# A nanobody against the periplasmic mercuric transport protein

The target was the periplasmic component of the mercuric transport system, a small bacterial protein that captures mercury ions.

Target sequence: MKKLFASLALAAAVAPVWAATQTVTLAVPGMTCAACPITVKKALSKVEGVSKVDVGFEKREAVVTFDDTKASVQKLTKATADAGYPSSVKQ

Starting nanobody sequence: EVQLVESGGGLVQPGGSLTLSCAASGFTVSDALMAWYRQAPGKKRELVAFIVTSGRTRYMDSVKGRFTISRDNAKNSVYLQMNSLRAEDTAVYYCAAFIPGEPYASWGQGTLVTVSS

Predicted structure:
């Protein structure tokens, strides 16, 4: 095996194939209707890097799983706000 | 800089009334979802009421009919009128702003409401 192949293998081993998957809970107090969770879920699911969206209507929350190399909390809250549902990270 | 300043808390007897005020600066209250939260001793902070940009309001069940949230755009302020107060309404009350595109809500310092004989 040439050193060139070992370098490529090392780069692949460091590659963010396992890039940090983050889960965040967003407070979405404006979800006041039965259809509101559908709109919030659609808006969040369109963000590149989002892999899972669970919307809890009773708690007015959305739990979002995403690739932090492609998405961010700011992109998530912008997506819900653009859909008419301002949100924030629940702390 | 976004700032929220609550005022109007105090000691009040059961059945009494109190008006909380939240003065906002650094953003326009009509462009945000404005909310009141409260935190009783030893309990988690909980949503009490909110007003959306269109002016529509919503209340938690335990305060419906007793509390009214309102907004004065000219004063850039939000209010919580609290009537028929009960001992269980004793808490620190917080004003919160959910500003579109901001990842975190903005919070005031809180104002203490004590309902006691």
């Amino acid at each position: 095996m040439k050193k060139l192949f070992a370098s490529l293998a090392l780069a692949a081993a460091v590659a963010p194939v396992w890039a940090a998957t983050q889960t965040v809970t967003l407070a979405v107090p404006g979800m006041t209707c039965a259809a509101c969770p559908i709109t919030v879920k659609k808006a969040l699911s369109k963000v590149e890097g989002v892999s899972k969206v669970d919307v809890g209507f009773e708690k007015r929350e959305a739990v979002v799983t995403f690739d932090d190399t492609k998405a961010s909390v700011q992109k998530l809250t912008k997506a819900t706000a653009d859909a008419g549902y301002p949100s924030s990270v629940k702390q | 800089e976004v700032q929220l300043v609550e005022s109007g808390g105090g000691l009040v007897q059961p059945g009494g009334s109190l008006t909380l005020s939240c003065a906002a600066s650094g953003f326009t209250v009509s462009d945000a979802l404005m909310a009141w939260y409260r935190q009783a001793p030893g309990k988690k902070r909980e949503l009490v009421a909110f007003i959306v940009t269109s002016g529509r309001t919503r209340y938690m069940d335990s305060v419906k009919g007793r509390f009214t949230i309102s907004r004065d755009n000219a004063k850039n302020s939000v209010y919580l009128q609290m009537n028929s107060l009960r001992a269980e309404d004793t808490a620190v009350y917080y004003c919160a702003a959910f500003i579109p595109g901001e990842p975190y809500a903005s919070w005031g310092q809180g104002t203490l409401v004590t309902v006691s004989s």

The site combined target loop residues (Pro29, Gly30, Thr32, Pro86 to Val89, and Gln91), strand residues Ala27 and Arg60, and a helical face bearing Val73, Gln74, Thr77, Lys78 and Ala81. The nanobody met it with all three complementarity-determining regions (CDRs) and part of its framework. Residues are numbered sequentially along each chain, not by an antibody convention.

Each design added one mutation to the incumbent, the best design up to that point, and was compared with it. All structures and outcomes described here were predicted by computation, and none was tested in the laboratory.

1. The mutation P103F replaced a CDR3 proline that lay against target Val73 and Gln74 and shared a backbone hydrogen bond with Val89. The design ranked far lower than the starting nanobody, which remained the incumbent. No reliable arrangement of the complex emerged, so the new contacts were unknown. A phenyl ring may have been too large for the space beside the helix.

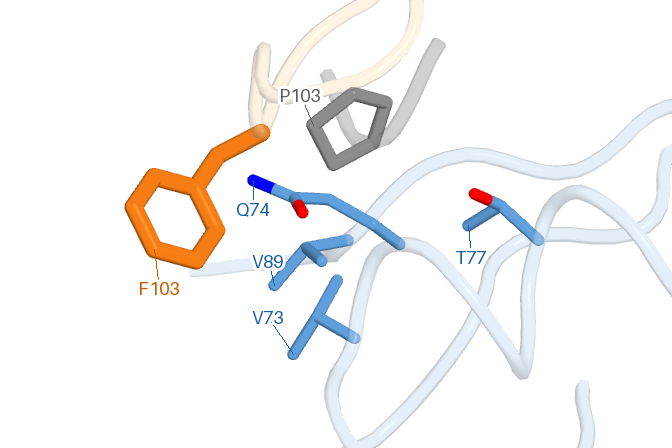
P103F beside target Val73, Gln74, Thr77 and Val89, with the old side chain in gray, the new one in orange and target residues in blue. Dashes in these pictures mark polar contacts in a single prediction; the text counts only contacts that most of the models share.

2. The neighbouring CDR3 residue, Tyr104, rested on target Val89 and Gln91, and Y104K exchanged it for lysine. This design ranked lower and was set aside. Its position on the target was uncertain, but a flexible, charged chain was plausibly a poor substitute for the broad packing surface of an aromatic ring.

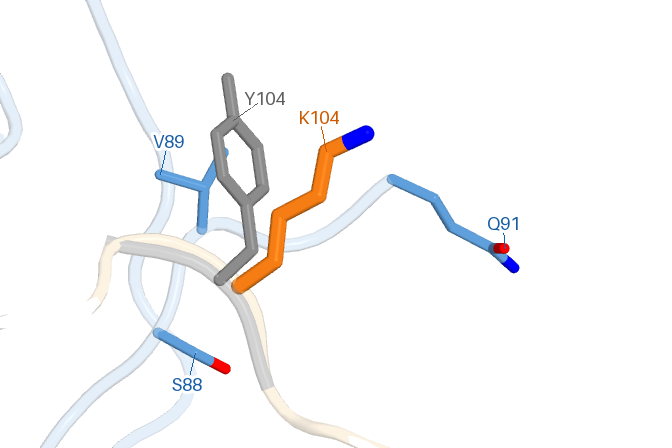
Y104K with target Ser88, Val89 and Gln91.

3. In P103T, a small, branched threonine took the place of the proline that touched target Val73 and Gln74. The ranking was essentially unchanged, and the incumbent kept its proline. Thr103 contacted Val73 and Val89 and preserved the backbone hydrogen bond to Val89, suggesting that another compact residue could do the work of the proline ring.

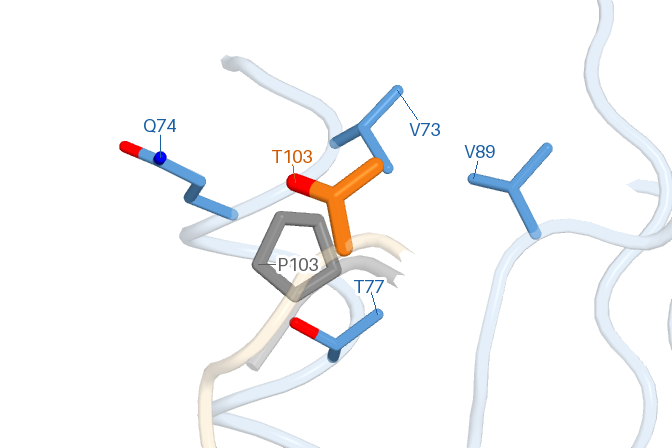
P103T with target Val73, Gln74, Thr77 and Val89.

4. Arg58 in CDR2 only grazed target Thr32, and R58N shortened it to a neutral asparagine. The design ranked higher and became the incumbent. Asn58 settled against Thr32, probably because the shorter side chain fitted this edge of the site more closely. Removing a positive charge from the vicinity of target Arg60 may also have helped.

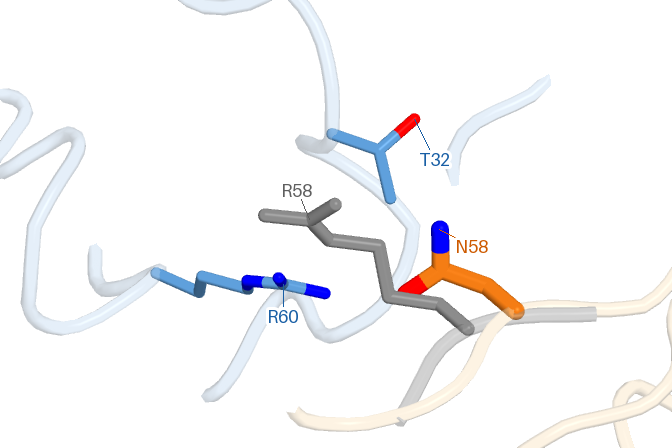
R58N with target Thr32 and Arg60.

5. With Asn58 in place, P103Q substituted glutamine for the CDR3 proline lying on target Val73 and Gln74. It ranked lower, and the proline stayed. Gln103 touched Val73 and Val89, retained the backbone bond to Val89 and added a hydrogen bond to Gln74. That addition apparently did not repay the cost of ordering a long, flexible side chain and displacing water from its amide.

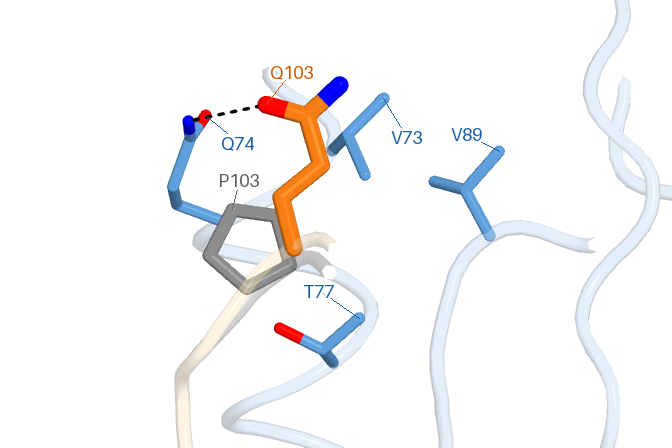
P103Q with target Val73, Gln74, Thr77 and Val89.

6. V52A trimmed a CDR2 valine that had no persistent contact with the target. The result ranked higher and was carried forward, together with R58N. Ala52 made no lasting contact either, but hydrogen bonds appeared nearby, from binder Arg56 to target Thr32 and from binder Asn58 to target Arg60. The benefit was therefore probably indirect, with the smaller residue letting CDR2 present its polar groups more favorably.

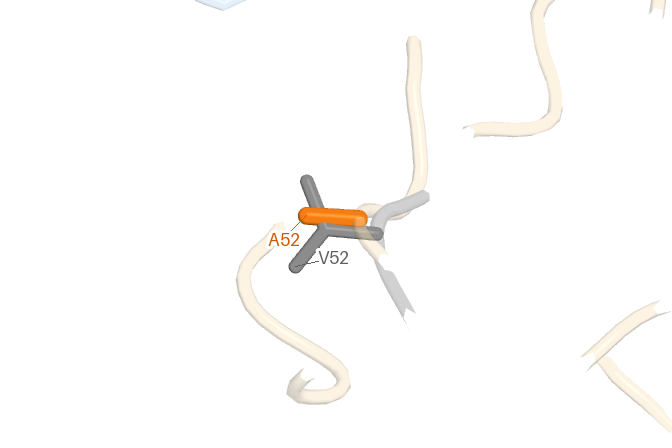
V52A, with no target residue near enough to be drawn.

7. Phe50 in CDR2 spread across target Pro29, Gly30 and Thr32, and F50I replaced its ring with a branched aliphatic chain. Ranking higher, this design became the incumbent, now carrying R58N, V52A and F50I. Ile50 touched only Pro29, so the contacts alone did not explain the gain. Isoleucine may have preserved the useful nonpolar contact while crowding the target loop less.

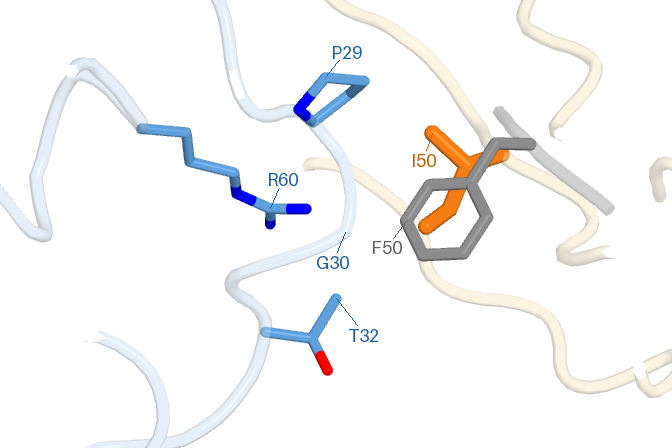
F50I with target Pro29, Gly30, Thr32 and Arg60.

8. A105L enlarged a CDR3 alanine that made only glancing contact with target Ser88. The design ranked far lower and was dropped. Leu105 packed against Ser88 and formed a backbone hydrogen bond with Val89, while binder Tyr104 reached target Val73. However, binder Leu33 in CDR1 lost its contact with target Pro86, binder Gly101 lost its hydrogen bond to target Thr77, and binder Lys44 came close to the similarly charged target Lys59. The added bulk seemed to have shifted the nanobody, at a cost that outweighed the local gains.

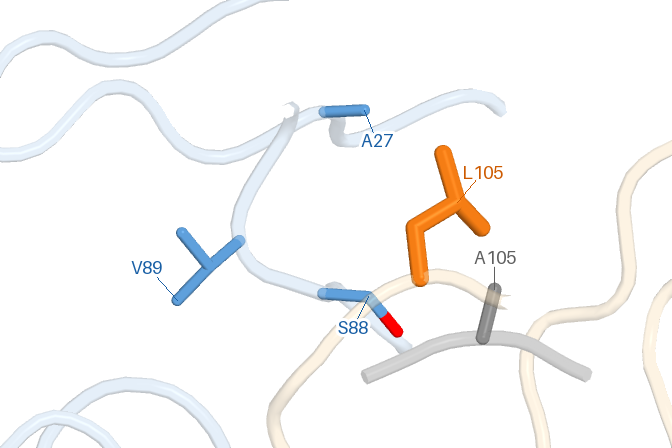
A105L with target Ala27, Ser88 and Val89.

9. Phe98 in CDR3 bridged two stretches of the target, touching Ala27 and Pro29 in one and Ser87 and Ser88 in the other. F98L converted it to leucine. The design ranked far below the incumbent, which was retained, and yielded no dependable model of the complex. Hydrophobicity alone appeared insufficient here, perhaps because spanning both stretches required a wide, flat ring.

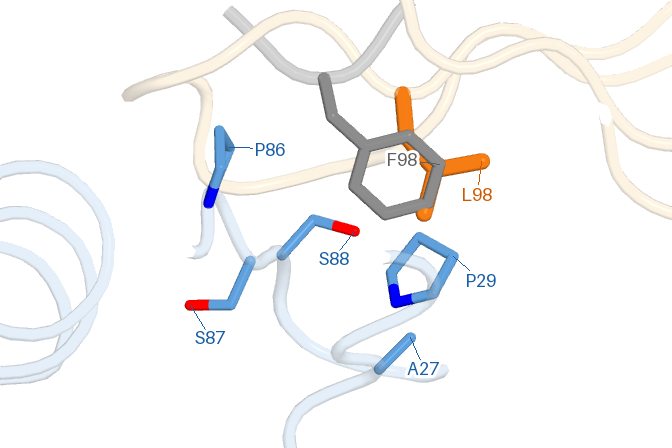
F98L with target Ala27, Pro29, Pro86, Ser87 and Ser88.

10. I50R put arginine in place of the CDR2 isoleucine that leaned on target Pro29. This ranked far lower, and Ile50 was kept. The nanobody could not be placed with confidence. Since both phenylalanine and isoleucine had been accommodated, the likely difficulty was a long, charged group at a nonpolar contact, possibly compounded by repulsion from target Arg60.

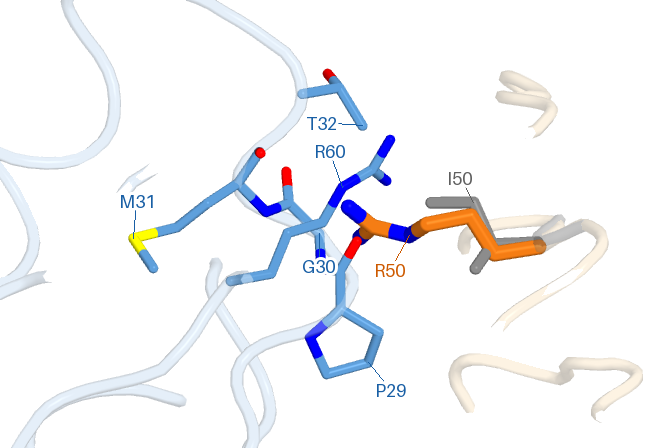
I50R laid onto the incumbent's pose, with target Pro29, Gly30, Met31, Thr32 and Arg60.

11. Y104S reduced the CDR3 tyrosine that covered target Val89 and Gln91 to a serine. A far lower ranking left the incumbent in place. Ser104 merely brushed Ser88, and the packing against Val89 and Gln91 was gone. Taken with the lysine result, this suggested that the ring supplied a surface that neither a small hydroxyl-bearing residue nor a long, charged one could replace.

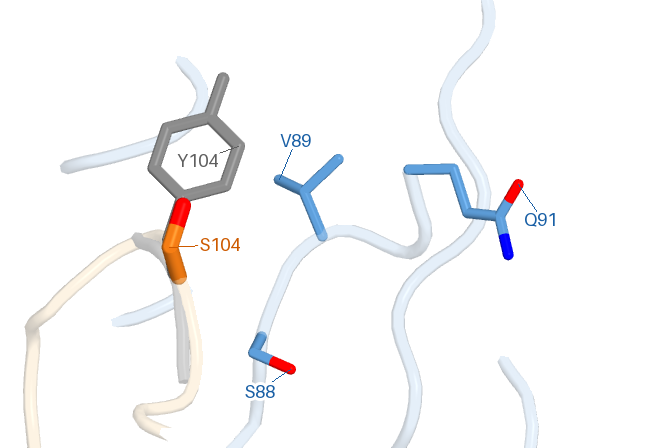
Y104S with target Ser88, Val89 and Gln91.

12. P103E introduced glutamate at the CDR3 proline that met target Val73 and Gln74 and paired with the backbone of Val89. The design ranked far lower and was not kept. No trustworthy binding geometry was predicted. Like glutamine and phenylalanine, glutamate may have been too large, and shielding its charge from water beside Val73 could have added a penalty despite the lysines on that helix.

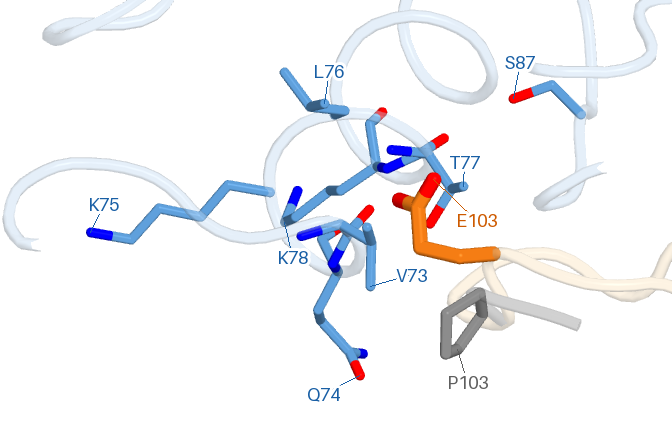
P103E laid onto the incumbent's pose, with target Val73 through Lys78 and Ser87.

13. With F98N, a small polar amide replaced the CDR3 ring lying across target Ala27, Pro29, Ser87 and Ser88. The design ranked far lower, so Phe98 remained. The complex was too uncertain for contacts to be assigned. Asparagine could in principle have bonded to the serines, but it presumably offered too little nonpolar surface to Ala27 and Pro29.

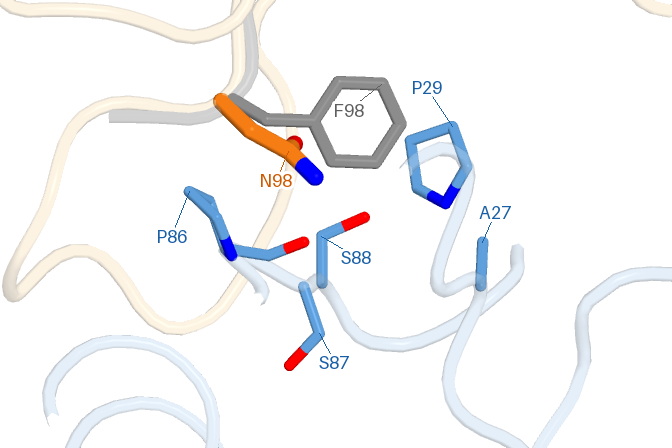
F98N laid onto the incumbent's pose, with target Ala27, Pro29, Pro86, Ser87 and Ser88.

14. Asn58 in CDR2 touched target Thr32 and formed a hydrogen bond with Arg60, and N58T changed it to threonine. This design ranked lower than the incumbent and was discarded. Thr58 still lay against Thr32, but the bond to Arg60 was absent. The asparagine amide probably placed an acceptor where the shorter reach of the threonine hydroxyl could not.

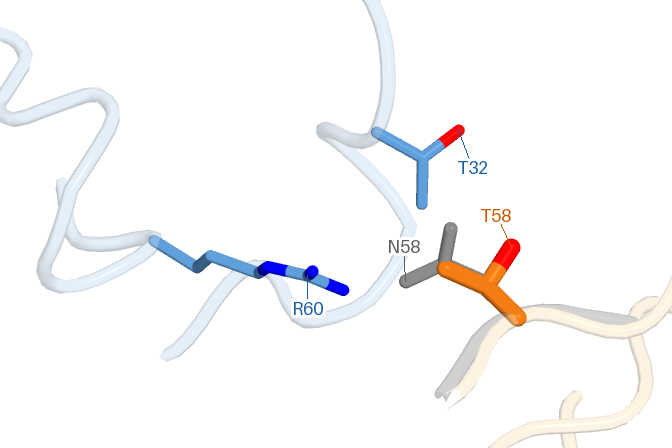
N58T with target Thr32 and Arg60.

15. F98R placed arginine in CDR3 where phenylalanine had contacted target Ala27, Pro29, Ser87 and Ser88. It ranked far lower, and the incumbent stood. No well-defined placement on the target was obtained. Although arginine is large and ends in a planar group, that group is charged and strongly hydrated, and it was probably ill suited to this uncharged patch.

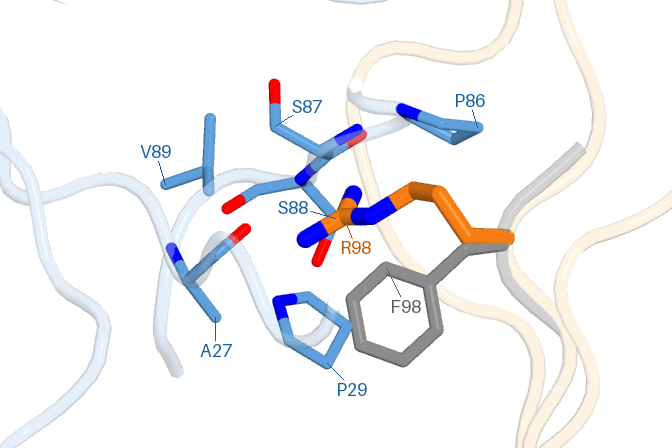
F98R laid onto the incumbent's pose, with target Ala27, Pro29 and Pro86 through Val89.

16. G101Q added a side chain to the CDR3 glycine whose backbone formed a hydrogen bond with target Thr77. The design ranked far lower and was not adopted. Gln101 only skimmed target Lys78, Ala81 and Asp82, and the bond to Thr77 was lost. Glycine may have allowed a backbone turn, or a close approach to the helix, that glutamine could not.

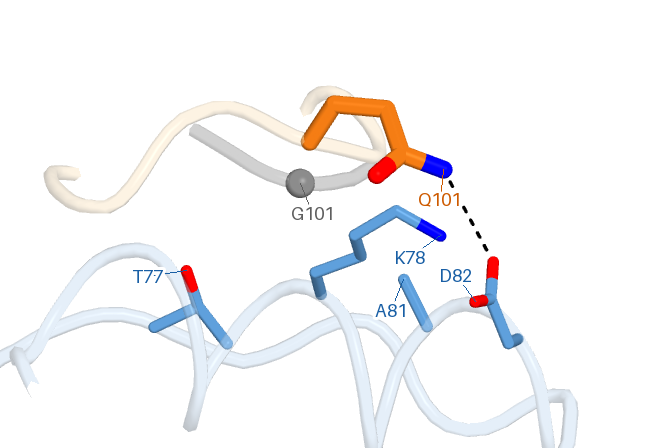
G101Q with target Thr77, Lys78, Ala81 and Asp82.

The best design overall was design 7, which combined F50I, V52A and R58N. It ranked far higher than the starting nanobody, and its interface was predicted with confidence.

Final nanobody sequence: EVQLVESGGGLVQPGGSLTLSCAASGFTVSDALMAWYRQAPGKKRELVAIIATSGRTNYMDSVKGRFTISRDNAKNSVYLQMNSLRAEDTAVYYCAAFIPGEPYASWGQGTLVTVSS

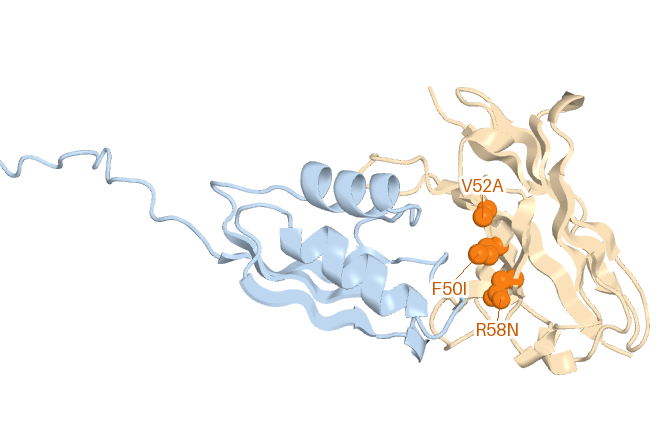
The whole final complex, with the target in pale blue, the nanobody in pale orange and the side chains changed by F50I, V52A and R58N as orange spheres.

The predictions favored a binder that surrounded target Pro29 with nonpolar side chains: Leu33, framework Leu47, Ile50 and Phe98, although the two leucines were never varied. In CDR3 they favored aromatic rings at 98 and 104, glycine at 101 for the backbone bond to target Thr77, and a compact proline or threonine at 103, paired with the backbone of target Val89. All the gains came from smaller residues in CDR2: isoleucine at 50, alanine at 52 just outside the contact surface, and asparagine at 58, whose amide could reach target Arg60.

The predictions disfavored arginine at binder position 50, loss of the ring at 98 or 104, long or bulky residues at 103, and added bulk at 101 or 105. For this target, a new local contact was no assurance of stronger predicted binding, particularly when it came at the expense of contacts elsewhere.